Interviewer: The target is a type II toxin-antitoxin system HicB family antitoxin from Oscillochloridaceae.

Target sequence: MQLTAVFEQTDDGWYVAWIEEVPGAITQGATLDEARDNLQDALTLVIEARRELAAQEAQGRAVVREPFVLAA

Starting nanobody: QVQLQESGGGLVQAGGSLRLSCAASGRTDRLNTVGWFRKAPGKEREFVAAINLSDGSTYYADSVKGRFAFSRDNAKNTVYLQMNSLKPEDTAVYYCVAGFFYPPGITRSENYVYWGQGTQVTVSS

Predicted complex (target, then binder):
């Protein structure tokens, strides 16, 4: 499964970029390539933070955790 | 790994003032946006205000513009929200929020990864 990156050029010539499927994965860049690179970083930060918060919310509860991979 | 702690809420008469504080701890170096949302009984969460930490730009909901103002203390990793001319409709639980993003999307609650516990503000008529 792939995610969807969206790029929009603003009036000042910069690019705003976000991942449609992941709220909060939003960034910018002076060029399209810079915005693309920054978007990788933004997505990583959001995913790591959400994993950490989910672990905190599960503290003290009996849960089973396992990797889950989407079929191609 | 980021924790947000609000303080400064309380009971105040209409026309009065309060100052909310939000102290951030943990891995705060990657945060780009800090702000406030509020939740009143029977209403959805509502954007109040936010600040872009990189350039200091501030954003306010129309309902609070001119009455609420941000300030920050970088040494303490703390932002403040000065609330003046308070009205009964400002009564809500106020949540400090933070995210990694740059504007746009600043008014969308789902974009903020970190949320504080909330502080109650009650404005009596």
């Amino acid at each position: 499964m792939q995610l969807t990156a969206v790029f929009e050029q603003t009036d000042d010539g910069w690019y705003v970029a976000w991942i449609e499927e992941v709220p909060g994965a939003i960034t910018q860049g002076a060029t399209l390539d810079e915005a693309r690179d920054n978007l990788q970083d933004a997505l990583t930060l959001v995913i790591e933070a959400r994993r950490e918060l989910a672990a905190q919310e599960a503290q003290g509860r009996a849960v089973v955790r396992e990797p889950f991979v989407l079929a191609a | 790994q980021v924790q947000l702690q609000e303080s400064g809420g309380g009971l105040v008469q209409a026309g009065g003032s309060l100052r909310l504080s939000c102290a951030a701890s943990g891995r705060t170096d990657r945060l780009n946006t800090v702000g406030w949302f509020r939740k009143a009984p029977g209403k959805e969460r509502e954007f109040v205000a936010a600040i872009n930490l990189s350039d200091g730009s501030t954003y306010y909901a129309d309902s609070v513009k001119g009455r609420f103002a941000f300030s920050r203390d970088n040494a303490k990793n703390t932002v403040y929200l000065q609330m003046n001319s308070l009205k009964p409709e400002d009564t809500a639980v106020y949540y400090c929020v933070a995210g990694f993003f740059y504007p746009p999307g600043i008014t969308r609650s789902e974009n903020y990864v970190y949320w504080g516990q909330g502080t109650q503000v009650t404005v009596s008529s």

Every structure and effect on binding here is a prediction model's presumably sensible guess, and none is measured.

With each chain numbered sequentially, the first round makes Y114R in the binder's CDR3. What does that tyrosine touch?

Designer: It rests against A49 and L53 on a target helix. With arginine, predicted affinity decreases, so the starting design remains the incumbent. The variant has no reliable placement, but a charged group probably suits that nonpolar patch less than a ring does.

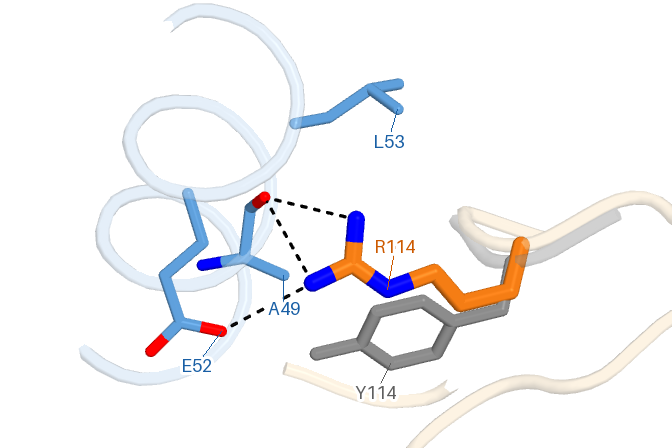
Y114R beside target A49, E52 and L53, with the old side chain gray, the new one orange and target residues blue. In every panel, a dashed line is a polar contact in that particular model; the description keeps to bonds found in a majority of the models.

Interviewer: What about P103N, in the same loop?

Designer: The proline only grazes target Q28. The mutant scores above the incumbent and replaces it. Asparagine brushes target strand residues V16 and I26, while binder P104 gains contact with target W18. Removing a rigid proline may let its neighbor settle differently.

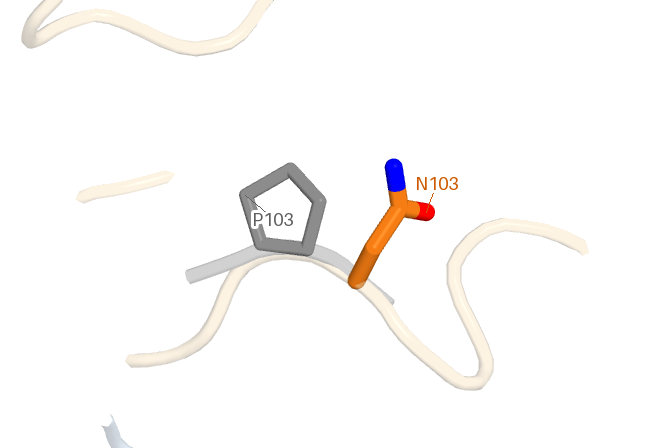
P103N, with no target residue near enough to draw.

Interviewer: And F101L with P104M?

Designer: F101 lies against target I26, and P104 against V16 and W18. Predicted affinity increases, and both mutations carry forward. Leucine only skims I26, but methionine reaches all three residues. Binder Y102 also gains packing with target T27, and binder V113 with target A49. Flexible methionine may cover this hydrophobic surface better, though either mutation could be responsible.

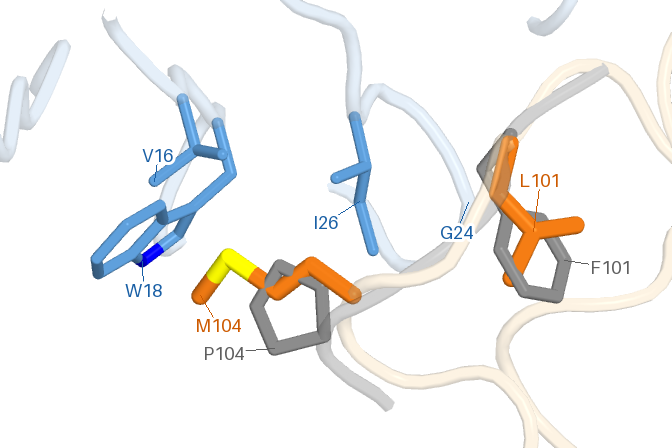
P104M and F101L with target V16, W18, G24 and I26.

Interviewer: How do F100Y and Y114L fare?

Designer: Both positions face the target helix, F100 at L45, V46 and A49, and Y114 at A49 and L53. The pair scores far below the incumbent, with no dependable bound structure. Burying a hydroxyl among nonpolar groups could be costly, as could losing the ring at 114.

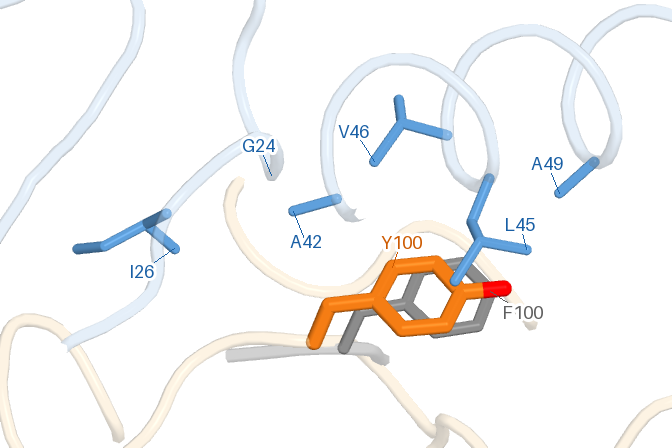
F100Y among target residues including L45, V46 and A49.

Interviewer: What happens with N111D and Y114I?

Designer: N111, also in CDR3, hydrogen-bonds to the backbone of target G24 and nestles against G24 and I26. Y114 covers target A49 and L53. Predicted affinity decreases sharply, and the binder's position becomes uncertain. Aspartate's side chain cannot donate a hydrogen bond as asparagine's can, which may matter, but the tyrosine is lost too.

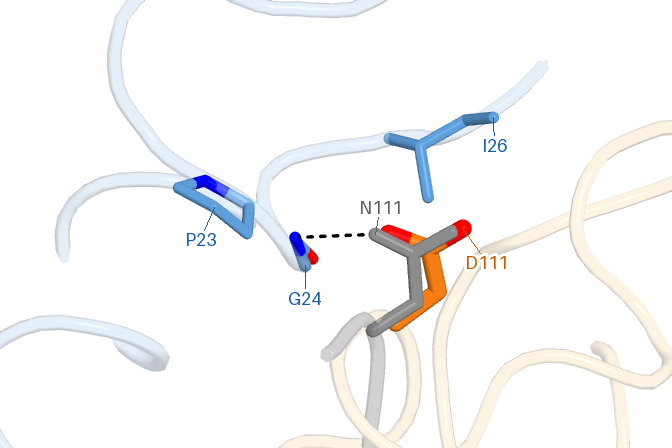
N111D near target P23, G24 and I26.

Interviewer: Suppose the round pairs Y102T with N111S?

Designer: Y102 lies along target strand residues T27 and Q28, while N111 bonds to target G24. This variant scores far below the incumbent and cannot be placed reliably. Both replacements are shorter, so they may fail to reach those partners.

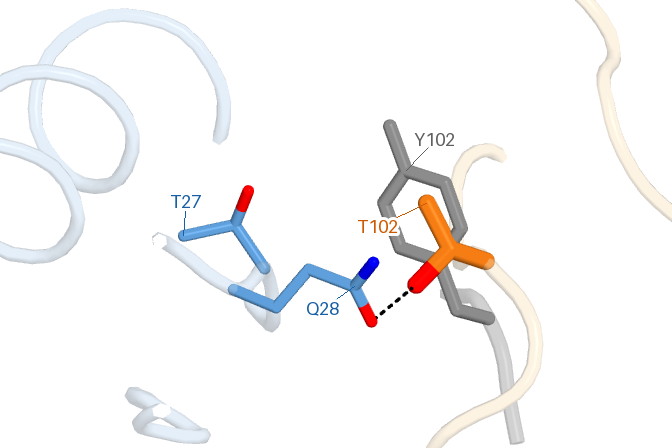
Y102T beside target T27 and Q28.

Interviewer: What do L101I and Y102M do?

Designer: L101 lightly touches target I26, and Y102 covers T27 and Q28. Predicted affinity decreases. Isoleucine fits against target G24 and I26, but methionine only grazes Q28. Binder R30, in CDR1, loses its salt bridge to target D41, and binder N111 loses contact with I26. Those losses plausibly outweigh the closer packing at 101.

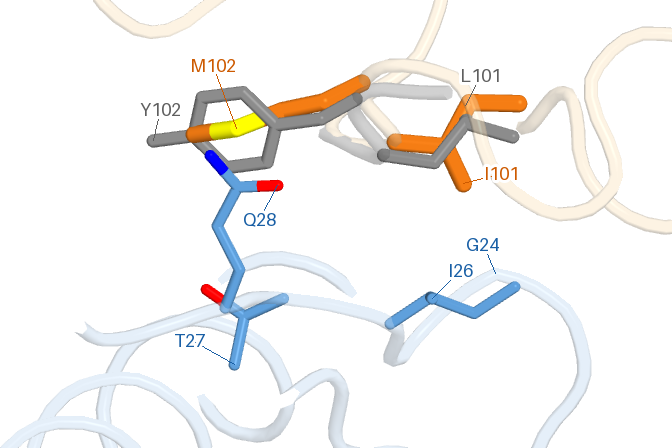
L101I and Y102M with target G24, I26, T27 and Q28.

Interviewer: And F100P together with E110K?

Designer: F100 sits on target L45, V46 and A49, and E110, further along CDR3, meets target loop residue P23. There is a large decrease in predicted affinity, and no trustworthy pose. Proline removes the aromatic ring and constrains the backbone, while lysine reverses a charge. Either might disrupt the fit.

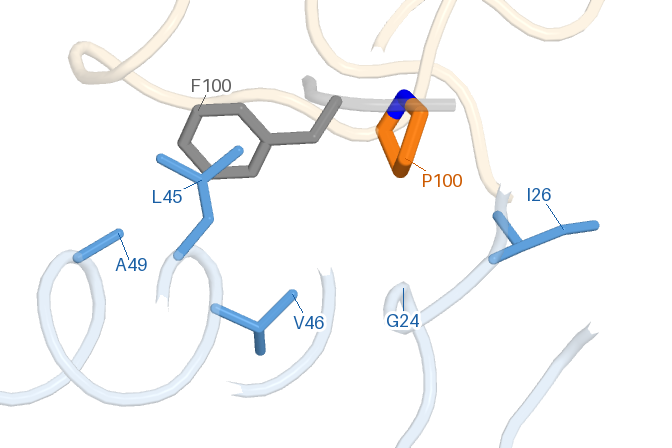
F100P with target G24, I26, L45, V46 and A49.

Interviewer: How about Y102F and N111Q?

Designer: The tyrosine contacts target T27 and Q28, and the asparagine G24 and I26. The result scores far below the incumbent. Yet phenylalanine keeps the strand contacts, and glutamine keeps the hydrogen bond to G24. What disappears is the packing at 111, along with binder V113's contact with target A49. The longer amide may hold the loop away, although these modest changes hardly account for so large a drop.

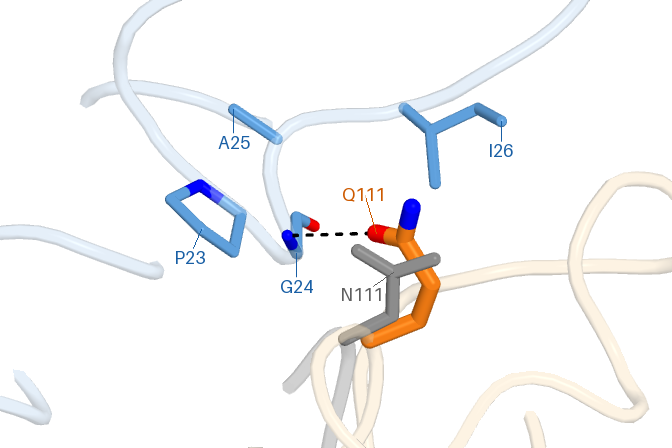
N111Q beside target P23, G24, A25 and I26.

Interviewer: What does N111L do alone?

Designer: It replaces the amide bonded to target G24 with a nonpolar group of similar size. Predicted affinity decreases steeply, leaving no convincing bound arrangement. This isolates position 111 and suggests that bulk cannot substitute for asparagine's polar contact.

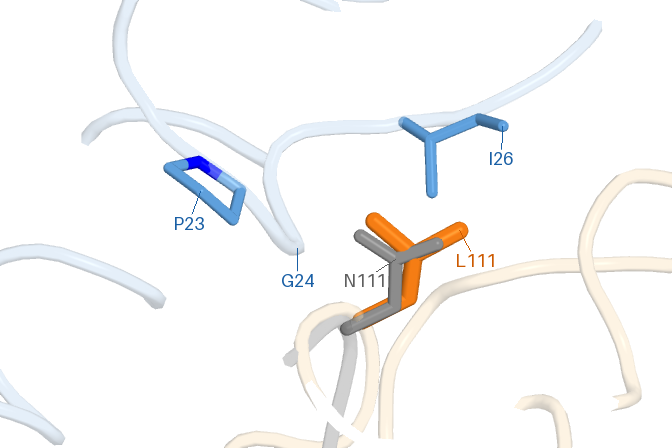
N111L near target P23, G24 and I26.

Interviewer: Where do F100Y and Y102R land?

Designer: F100 covers the target helix around V46, and Y102 the strand at T27 and Q28. The mutant scores far below the incumbent, and its contacts are unresolved. Added polarity at 100 or the missing ring at 102 could explain it.

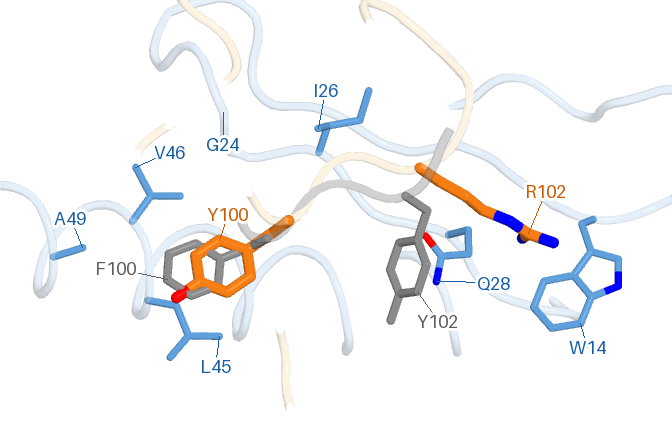
F100Y and Y102R with target residues including I26, Q28, L45, V46 and A49.

Interviewer: And N111S combined with Y114M?

Designer: N111 holds the target's G24 backbone, and Y114 leans on A49 and L53. Predicted affinity decreases greatly, with no clear docking position. Serine may be too short for the hydrogen bond, and methionine may not replace a flat ring.

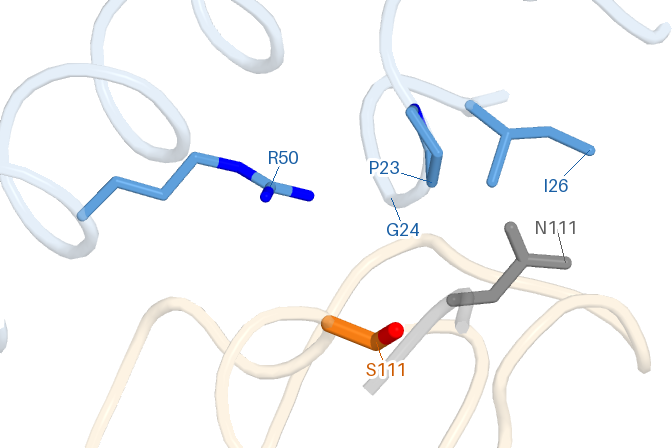
N111S with target P23, G24, I26 and R50.

Interviewer: What comes of Y102R with N111E?

Designer: The old residues meet target T27 and Q28, and G24 and I26, respectively. This pair scores far below the incumbent and yields no credible pose. Both mutations put charges at neutral contact positions, where shedding water is probably expensive.

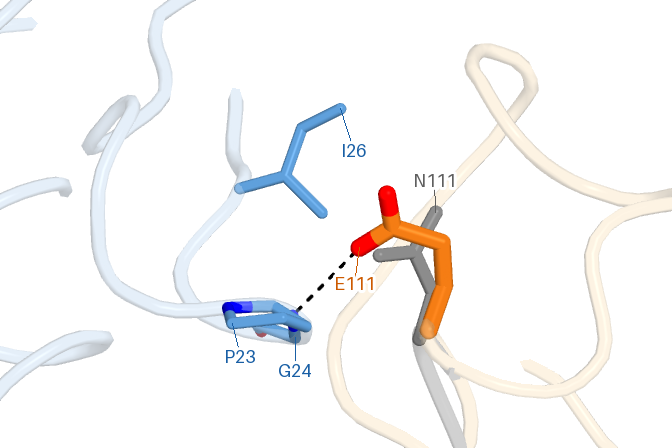
N111E beside target P23, G24 and I26.

Interviewer: How does a round with V34M, N103P and M104G turn out?

Designer: V34, in CDR1, has no stable target contact. In the incumbent, N103 brushes target Q28, and M104 covers V16, W18 and I26. Predicted affinity increases, making this the new incumbent. M34 makes no lasting contact, the restored P103 presses against V16 and Q28, and G104 just skims I26. Binder E110 gains a backbone hydrogen bond to target R50, while binder Y102 and V113 lose packing with target T27 and V46, respectively. Glycine's flexibility may help the proline seat itself, but no mutation is isolated.

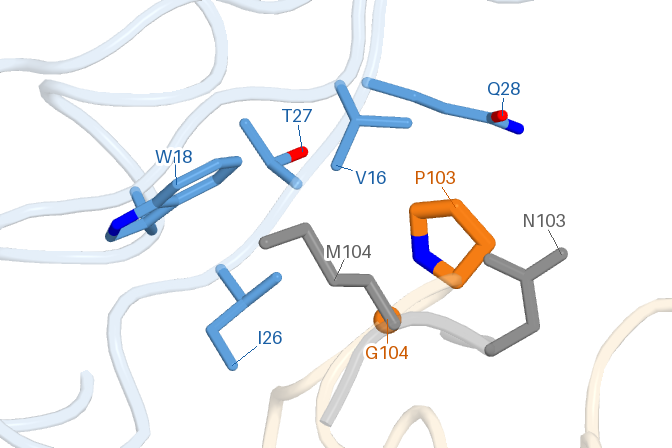
M104G and N103P with target V16, W18, I26, T27 and Q28.

Interviewer: What about M34V and I106L?

Designer: Neither M34 nor I106, in CDR3, touches the target consistently. The variant scores above the incumbent, and both mutations are kept. The new residues make no steady contact either, so the contacts do not explain the gain.

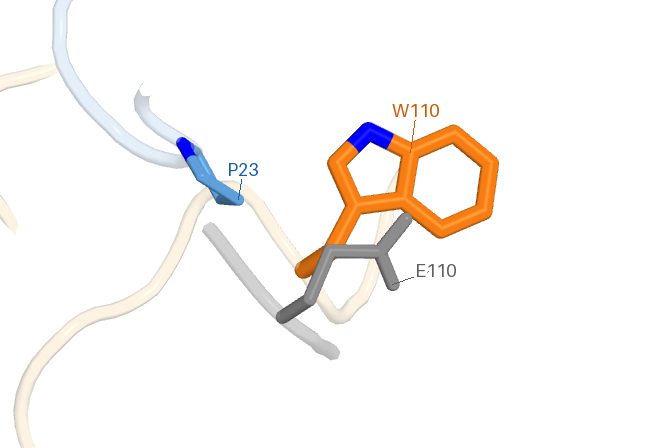
E110W beside target P23.

Interviewer: One round falls between those two, E110W with Y114F, made on the incumbent that still has M34 and I106. How does it compare?

Designer: E110 touches target P23 and has its backbone hydrogen bond to R50, while Y114 rests on A49 and L53. Predicted affinity decreases sharply, so neither mutation carries forward. With no reliable pose, the cause is uncertain: tryptophan may crowd the target loop, or the tyrosine hydroxyl may matter.

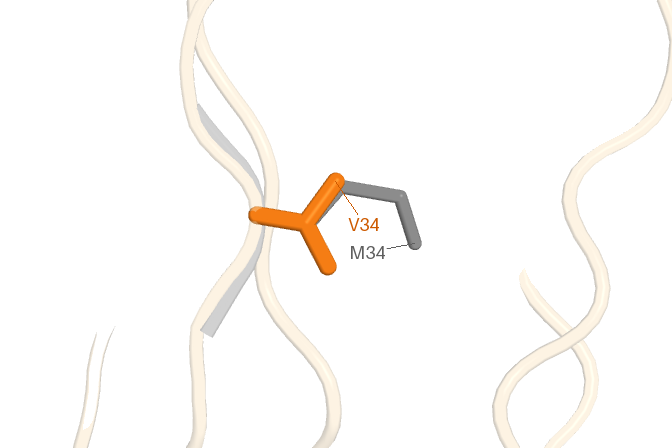
M34V, with no target residue near enough to draw.

Interviewer: And G104R with G105V, on the incumbent carrying V34 and L106?

Designer: Both CDR3 glycines lightly touch target I26. The mutant scores far below the incumbent and has no dependable placement. Larger side chains may crowd the loop or restrict its turn. Methionine is accommodated at 104 in an earlier design, so size there is unlikely to be the whole explanation.

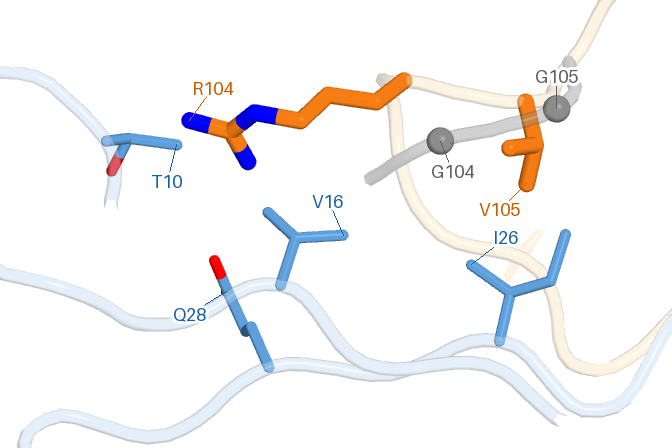
G104R and G105V laid onto the earlier design's pose, with target T10, V16, I26 and Q28.

Interviewer: Which design is best overall?

Designer: The incumbent from the M34V and I106L round, which scores far above the start and has a moderately confident predicted interface. Positions 34 and 103 have reverted, leaving F101L, P104G and I106L as the net mutations.

Final sequence: QVQLQESGGGLVQAGGSLRLSCAASGRTDRLNTVGWFRKAPGKEREFVAAINLSDGSTYYADSVKGRFAFSRDNAKNTVYLQMNSLKPEDTAVYYCVAGFLYPGGLTRSENYVYWGQGTQVTVSS

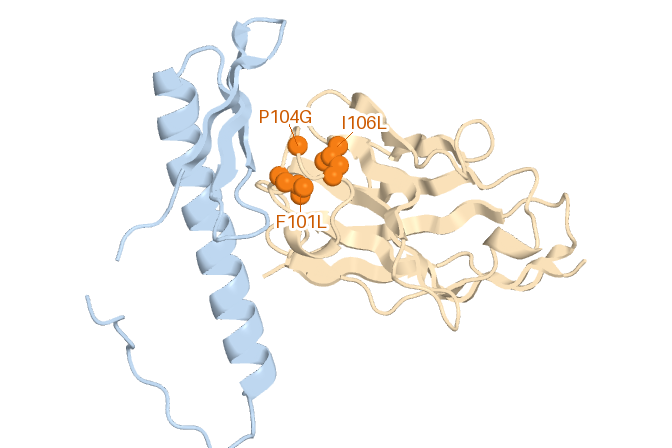
The whole final complex, with the target pale blue, the binder pale orange and side chains that differ from the start as orange spheres.

Interviewer: What does this target want from a binder?

Designer: The predictions favor a CDR3 that spans the target's nonpolar helix face and nearby strands. On the helix, they favor aromatic rings: binder F100 against target L45, V46 and A49, and binder Y114 against A49 and L53. On the strands, binder L101 and P103 supply nonpolar packing against target I26, V16 and Q28, while binder Y102 pairs backbone to backbone with I26. Flexible glycines follow at 104 and 105.

At binder position 111 they favor asparagine, a short, neutral amide that both bonds to and fits against target G24. Supporting links run from binder R30 to target D41, binder E110 to target P23 and R50, binder V113 to R50, and the binder's framework Q1 to target E52 and Q56.

The predictions argue most directly against leucine at 111 and arginine at 114. They also disfavor the other substitutions tried there, replacing F100, Y102 or E110, and enlarging both glycines at once, though that evidence comes only from paired mutations.